Mutating a helical minibinder against a YbjN domain

The target, a YbjN domain-containing protein from Bacillota: MGRNYNQEIAMCIKNFLEKDEWQFDFEEDKGVFHFGLTLHNKIKSLEYHIVVREYDYTSYGVIPISADECKAEMAEFLTRTNYGLNNGNFELDYRDGEIRYKCFVNCDGVMPGEQIVKDSIYLPAMVVRHYADGILAVIFGMKTPEQAVKDCEEAE

The starting binder, a 65-residue minibinder: MDRFDDYYEFRQYFRAVMKELRRLFKEEIKEAKSEEEAEKALDDFMDIVLKIKNIITKRYYWRRR

Co-folded model of the target and the binder:
Amino acid sequence: MGRNYNQEIAMCIKNFLEKDEWQFDFEEDKGVFHFGLTLHNKIKSLEYHIVVREYDYTSYGVIPISADECKAEMAEFLTRTNYGLNNGNFELDYRDGEIRYKCFVNCDGVMPGEQIVKDSIYLPAMVVRHYADGILAVIFGMKTPEQAVKDCEEAE
Amino acid sequence: MDRFDDYYEFRQYFRAVMKELRRLFKEEIKEAKSEEEAEKALDDFMDIVLKIKNIITKRYYWRRR
């Protein structure tokens, strides 16, 4: 049984990934793109999952280390961080401590343009670059959530 | 819509292994004699994380040109 998702939205994303020369896998039965990005920060990489639906899609950038043993501290860090974000937000899965950055794109009535697709892929990397040190400091118990946020936001 | 269904069982095993490794590196960071030593331990750990992820999902990691 095939999945019910908008194939035109998927094609917009696929065309961008091919034009921008990404290596990716597309699960046609599920409408999900998979690919990775190497980062030049202490987190070192993001794993992307782009989930296409009938009227929209969501780009997820998944952080490669879990907060499973520090969910309360990470929840505070991410809540403080999210308050100031204009586009997208961090999510914390309380079942296993997975951290991801979520970019939702509404496509109801219009196919996403190339720049919209590009932004939904690049924004997670840009935000994670800004907060990477804080995320790791909380995971390894090197800073309190409040101090970690302060340090990330004052390191301009 | 289910996300990462094919990966879910592996994710649980990987999480368990990484939990023990994190614990060991957290202790190493606590016992570091200098800030440089702590930062090196953290960076070494994250290199290990990247290598393991690459072995398992290597076709999907991509460097931007």

The site on the target includes a nonpolar patch formed by I43, P64, I65, L136 and F140. Alongside it are the loop lysines K42 and K44 and several acidic residues, among them E69, D93, D96 and E98. The binder meets this surface with two helices.

All structures and outcomes here come from computation, and none has been measured. Each round mutates the baseline, the best design so far, and is compared with it.

Round 1 makes R22Y and W62A, a pair predicted to be harmful. In the baseline, R22 of helix 1 rests against target I65 and S66, while W62 of helix 2 only grazes target G36, L37 and T38. The variant cannot be placed reliably, so neither mutation can be singled out.

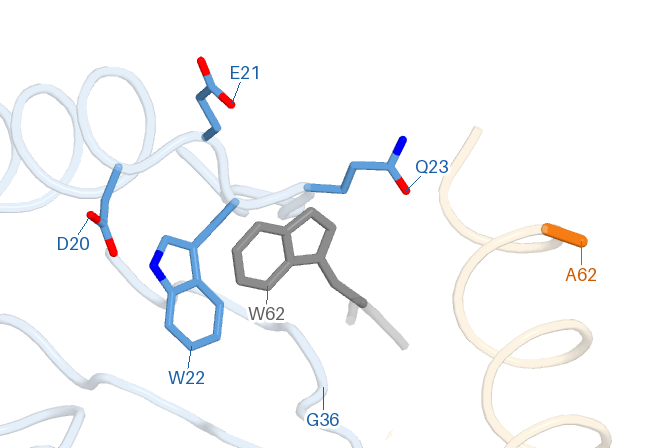
W62A near target D20 to Q23 and G36, with the variant laid onto the earlier pose, the old side chain gray, the new one orange and target residues blue. Only one of the repeated predictions is pictured each time, with dashes for its possible hydrogen bonds; the text counts only contacts that most of the models share.

Round 2 tries K19Y, which is predicted to be harmless. The helix 1 lysine lies against target E69, whereas tyrosine hardly reaches it. Binder R22 meanwhile trades packing on target S66 for a hydrogen bond to its backbone. The lysine's contact appears dispensable, and the baseline stays.

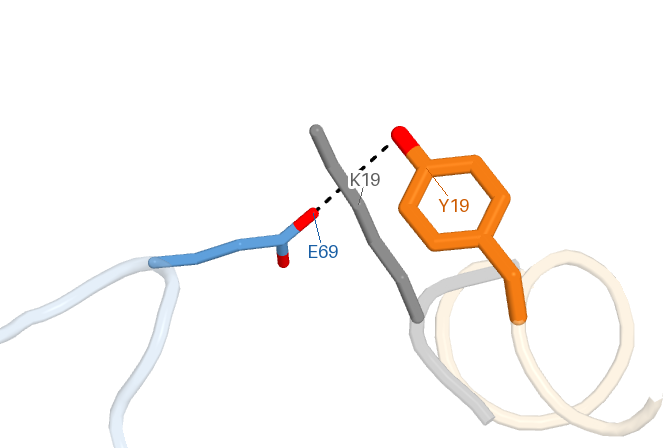
K19Y beside target E69.

Round 3 combines K19R and L50V, and the prediction again shows little change. Arginine forms salt bridges with target D68 and E69. On helix 2, valine keeps leucine's contact with target K44 and adds P64. However, the pose shifts and binder R22, I29 and L42 lose some packing, which may offset those gains. Neither mutation is kept.

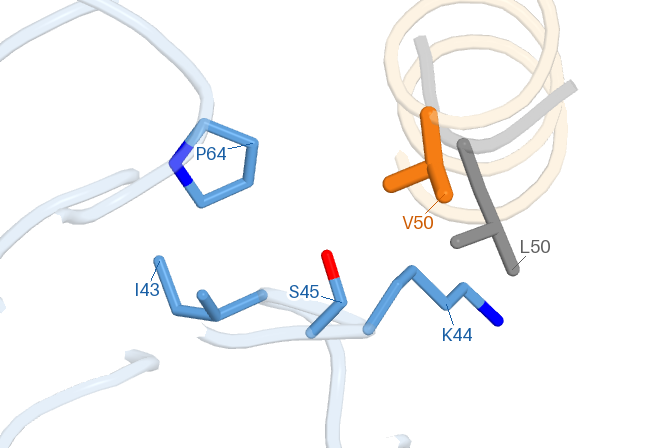
L50V among target I43, K44, S45 and P64.

Round 4 brings D43E and M46E to helix 2, with a harmful predicted effect. D43 forms a salt bridge with target K44, and M46 nestles among target K42, I43, K44, I65 and L136. No dependable pose remains. Burying a carboxylate in that largely nonpolar spot is a likely cost, though D43E may contribute.

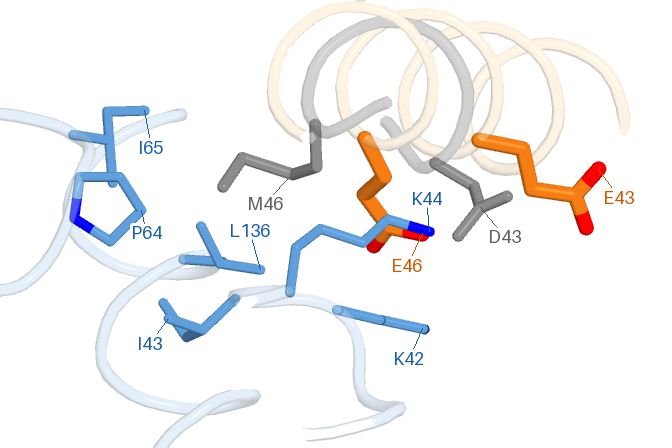
M46E and D43E near target K42, I43, K44, I65 and L136.

In round 5, D5Q and M46Q are together predicted to be harmful. D5 on helix 1 has no lasting hold on the target, so suspicion falls on position 46. The binder's placement is again uncertain, suggesting that even an uncharged polar group substitutes poorly for methionine there.

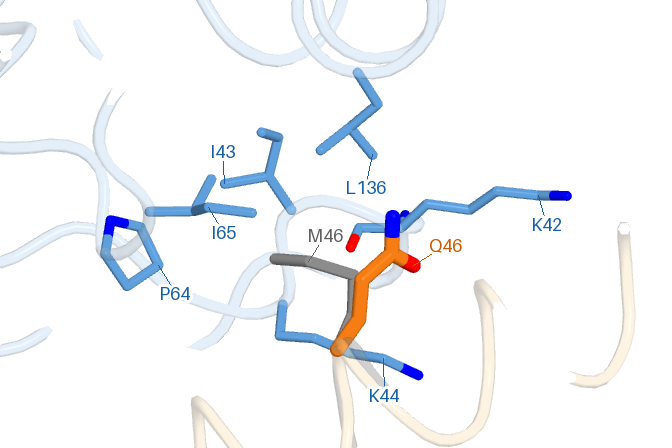
M46Q near target I43, K44, P64, I65 and L136.

Round 6 tests R15Y on helix 1, and it comes out as harmless in the prediction. Arginine touches target D96, while tyrosine spreads across target S66, D96 and E98 and hydrogen bonds to E98. The pose shifts, bringing binder Y7 and Y8 into contact but costing R22 its packing on target I65 and S66. The exchange looks even, and R15 stays.

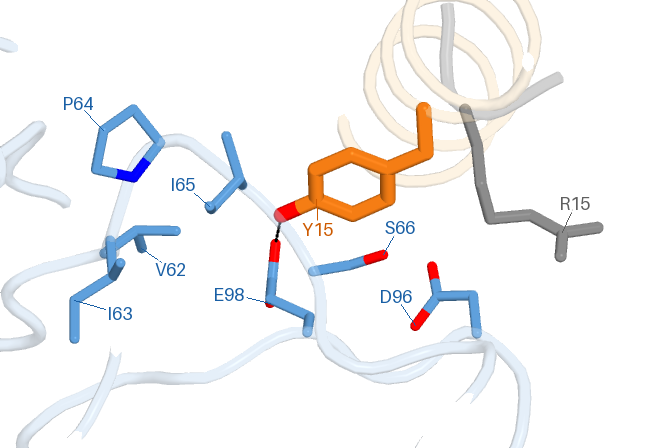
R15Y near target S66, D96 and E98.

Round 7 pairs D47S with Y60P, a combination predicted to be harmful. Serine cannot reproduce the salt bridge from D47 to target K44. Y60 merely brushes target Q23 and H34 to G36, but proline lacks the backbone hydrogen that helix 2 needs. Either could explain why the variant finds no clear pose.

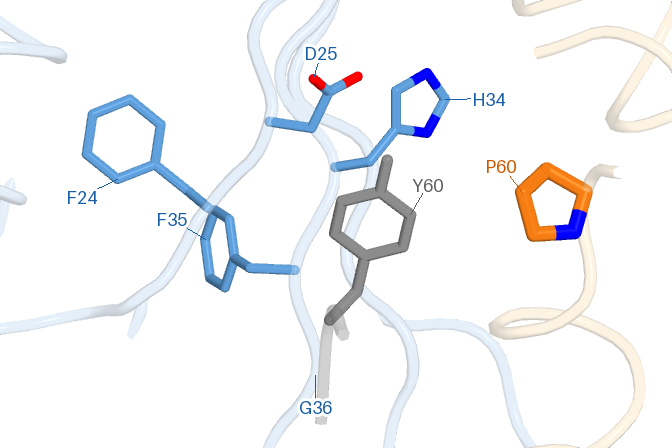
Y60P near target F24, D25 and H34 to G36, with the variant laid onto the earlier pose.

Round 8 makes R3A, with no appreciable predicted effect. Neither side chain at this early helix 1 position engages the target steadily, and the only loss is the packing of binder R22 on target S66. The baseline is unchanged.

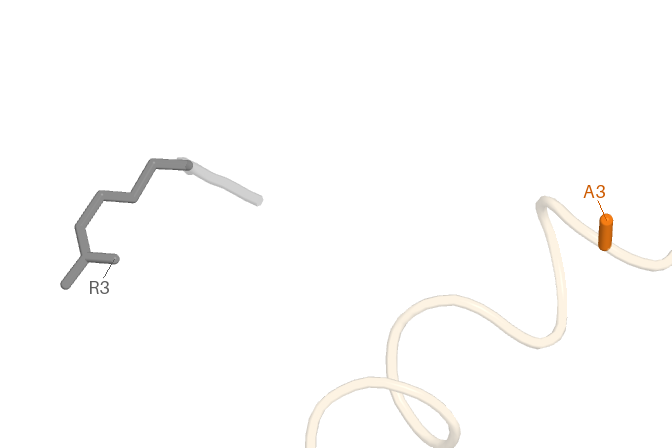
R3A, with the old binder laid onto the new pose and no target residue close enough to draw.

Round 9 introduces F4A and F25Y on helix 1, and the pair is predicted to be helpful. Position 4 has no stable target contact before or after, and both rings at position 25 just skim target F140. Binder R22 gains a salt bridge with target E69, but the mutated residues' own contacts do not explain the improvement. Both mutations enter the baseline.

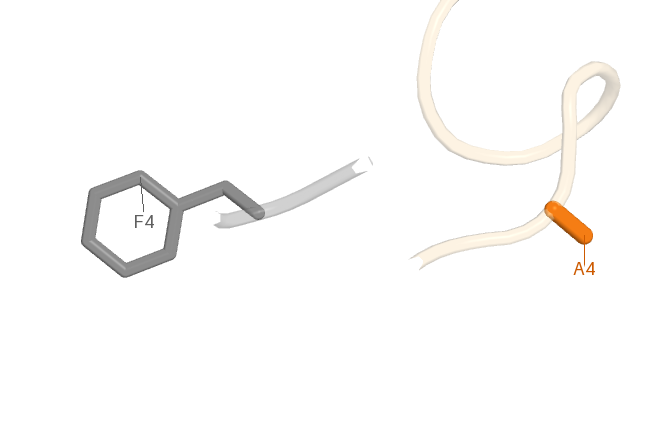
F4A, with the old binder laid onto the new pose and no target residue near enough to show.

Round 10 tries L50P, predicted to be very harmful. Leucine here only lightly touches target K44 and S45, yet the variant has no trustworthy pose. Proline in the middle of helix 2 probably distorts the backbone that presents M46, V49 and K53 to the target.

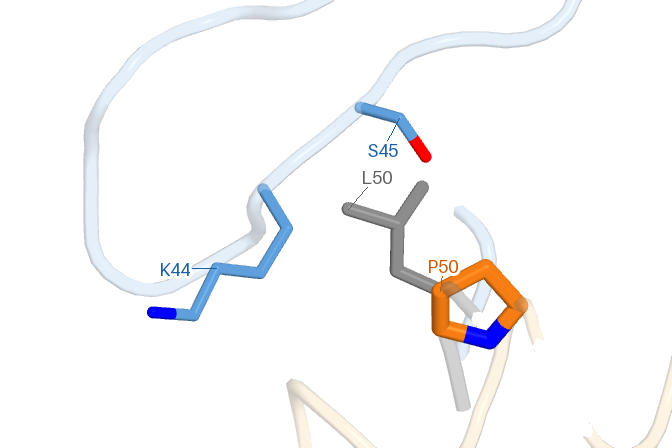
L50P beside target K44 and S45.

For round 11, I29Q and R65Q, the prediction is harmful. I29 on helix 1 sits against target F140 and M142, whereas glutamine keeps only a glancing contact with M142. At the binder's tail, R65Q removes a salt bridge with target E21. The pose shifts, and binder L42 leaves target L136 and F140. Weaker nonpolar packing is a plausible cause, though the lost charge may also matter.

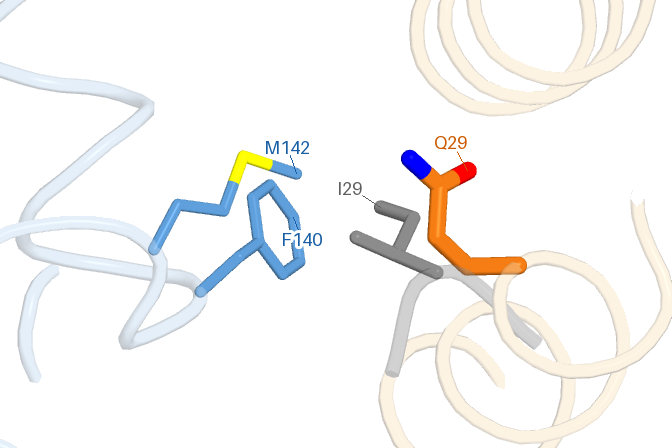
I29Q beside target F140 and M142.

Round 12 applies R22A and R59Y, which are predicted to do harm. R22 lays its long chain against target I65 and F140 and pairs its charge with target E69, a double role that alanine cannot fill. R59 on helix 2 hydrogen bonds to target H34. The variant's pose is unresolved, and the two effects cannot be separated.

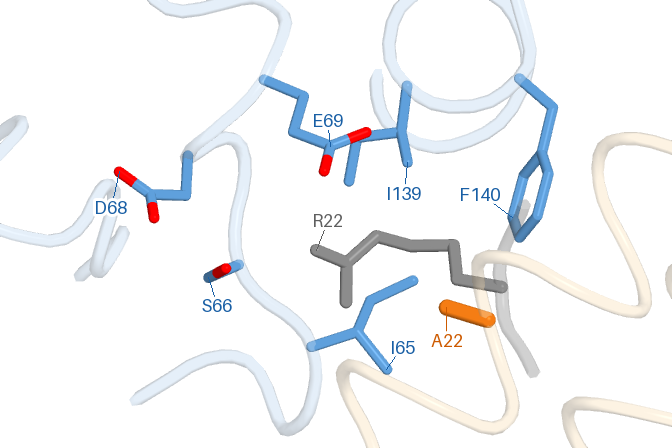
R22A near target I65, S66, D68, E69 and F140.

Round 13 makes W62E alone, and it is predicted to be helpful. Tryptophan leans on target W22 and Q23, while glutamate makes no persistent contact. The pose shifts, so that binder Y8 packs against target R95 and D96 and binder Q12 hydrogen bonds to D96, although binder M46 and V49 lose some packing. Releasing the end of helix 2 may let helix 1 seat better. W62E is carried forward.

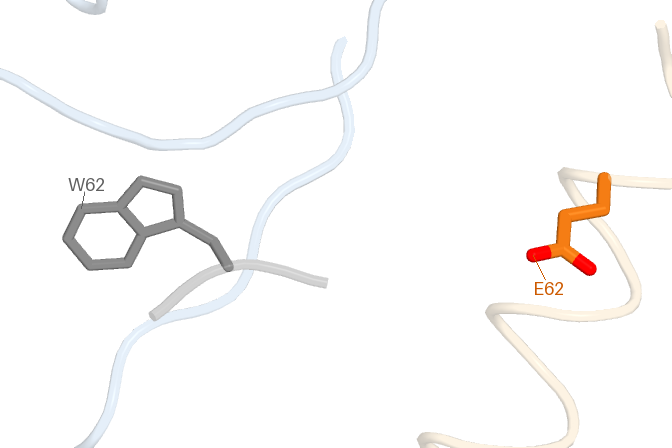
W62E, with the old binder laid onto the new pose and no target residue within drawing range.

Round 14 swaps acids on helix 2 with E39D and D43E, and the predicted result is harmful. The salt bridges to target K42 and K44, respectively, both survive. Binder L42, M46 and V49 even gain packing, while L50 leaves target S45. These contacts do not account for the decline.

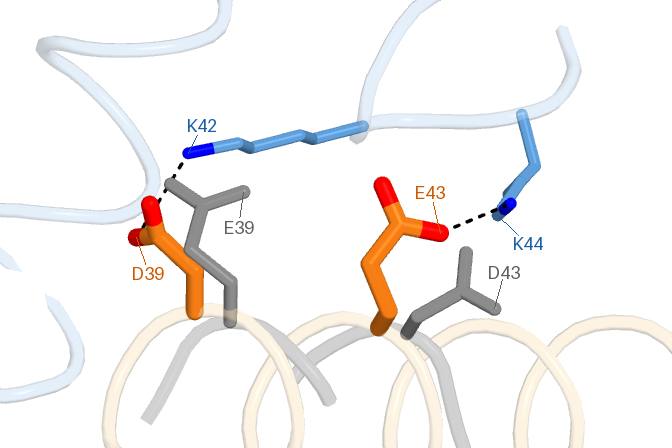
D43E and E39D with target K42 and K44.

Round 15 combines L50A and R63Q on helix 2, predicted to be very helpful. Leucine touches target K44, S45 and P64, and alanine retains K44 and P64. Position 63 has no regular target contact in either form. Binder M46 regains target I65 and L136, and binder V49 regains target P64. A small, helix-favoring residue may let the helix settle closer, but valine brought no net gain in round 3 and R63Q could share the credit. Both mutations join the baseline.

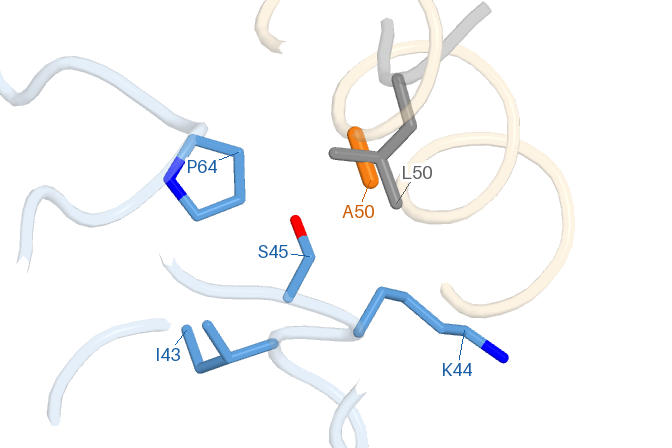
L50A among target I43, K44, S45 and P64.

Round 16 tests L42I, which the prediction finds very harmful. Leucine on helix 2 contacts target F140, and isoleucine adds target L136 and M142. But the pose shifts, pulling binder Y8 off target R95 and D96 and breaking the salt bridge from binder R11 to target D93. Branching next to the backbone may reposition the binder, buying local packing at the expense of helix 1.

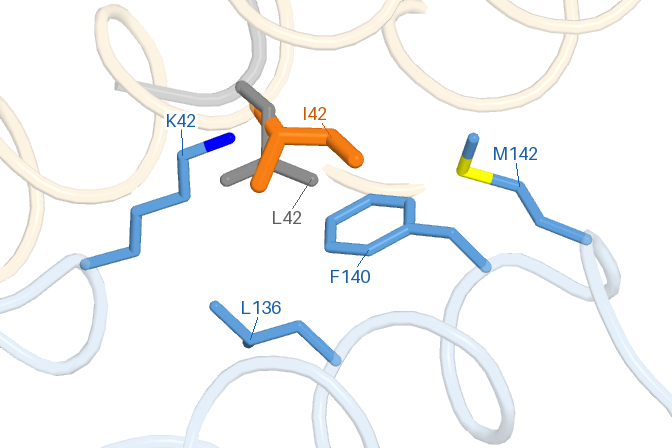
L42I near target K42, L136, F140 and M142.

In round 17, E31A and A38V carry a large predicted harm. Position 31 on helix 1 stays clear of the target, while valine at 38 on helix 2 newly reaches target M142. Farther along that helix, V49 loses target I65, A50 loses target P64, and K53 loses its salt bridge with target E98. The added bulk may lever the helix away, though E31A is not tested separately.

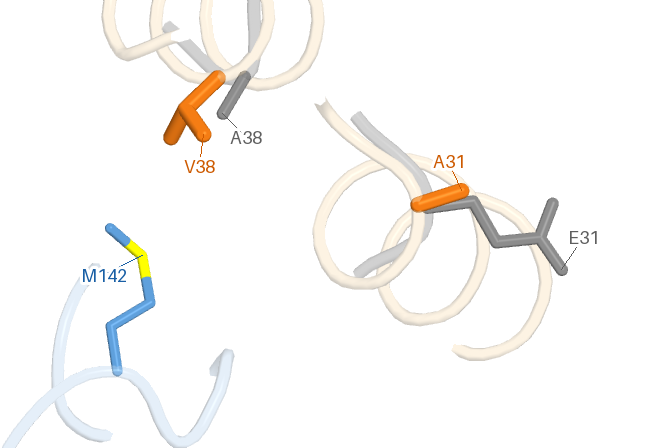
A38V and E31A, with target M142.

Round 18 makes R15H and K58A, predicted to be strongly harmful. In this baseline, R15 forms a salt bridge with target D68, hydrogen bonds to the backbone of target R95 and packs against target D96. Histidine, shorter and mostly uncharged, touches only target S66, and binder V49 and A50 lose packing too. Position 58 on helix 2 has no steady contact either way, so R15H is the likelier cause.

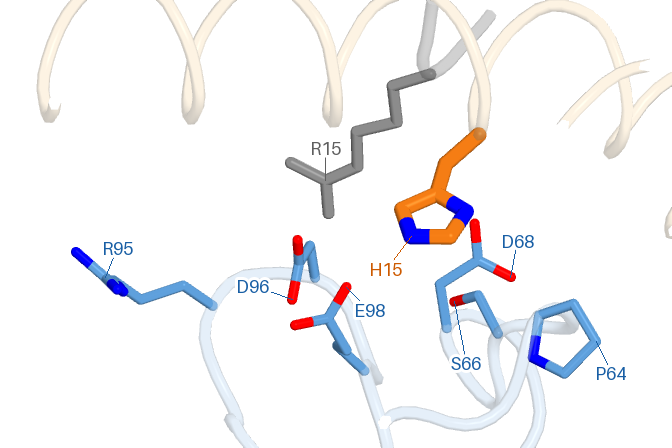
R15H near target S66, D68, R95 and D96.

Round 19 pairs R15H with K19I, and the predicted harm is again large. Histidine touches target S66 and D96 but lacks arginine's salt bridge and backbone hydrogen bond. Isoleucine lies against target D68 in place of lysine's contact with E69, and binder K53 and N54 lose their polar links to target E98 and E47. The repeat points to R15H without isolating it. Tyrosine was tolerated in round 6, but R15 had not yet formed these bonds in that baseline.

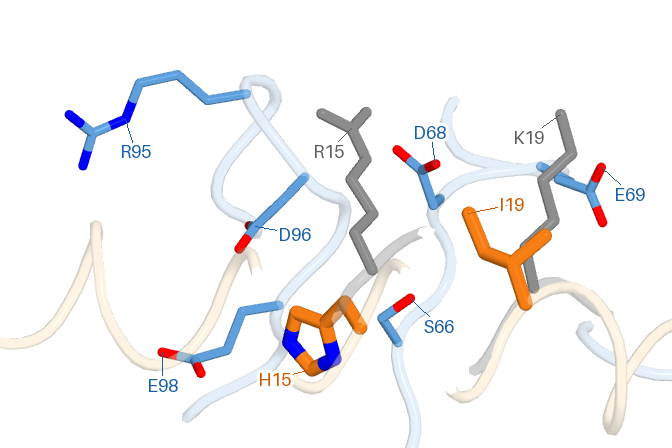
R15H and K19I near target S66, D68, E69 and D96.

The best design overall is the one from round 15, carrying F4A, F25Y, L50A, W62E and R63Q. It is predicted to be far better than the start, with a confidently modelled interface.

Its sequence: MDRADDYYEFRQYFRAVMKELRRLYKEEIKEAKSEEEAEKALDDFMDIVAKIKNIITKRYYEQRR

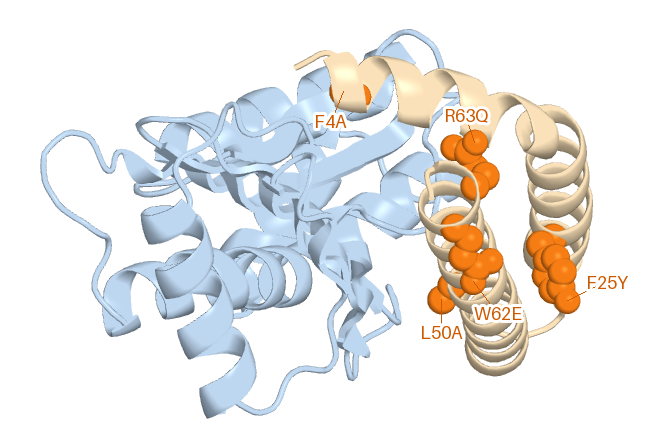
The whole final complex, with the target pale blue, the binder pale orange and side chains that differ from the start shown as orange spheres.

Against this target, the predictions favor a nonpolar center. Binder I29, L42, F45, M46 and V49 cover the patch around target P64, I65, L136 and F140, with leucine preferred over isoleucine at 42. Position 50 is small in the best design, and position 62 does better as glutamate than as tryptophan.

Around that center, the predictions favor complementary charges. Binder R11, R15, R22 and K53 meet target D68, E69, D93, D96 and E98, while binder E39, D43 and D47 meet target K42 and K44. Binder Y8 and Q12 support helix 1 at target D96, and Y61 and R64 hold the end of helix 2 near target E27. Several of these residues, including R11, F45, V49 and K53, are never mutated, so their roles rest on modelled contacts alone.

The predictions argue against proline within helix 2 and, less firmly because the mutations came in pairs, against polar residues at 29 or 46, histidine at 15, replacing R22 and adding bulk at 38. They also discourage any new contact that comes at the price of unseating the rest of either helix.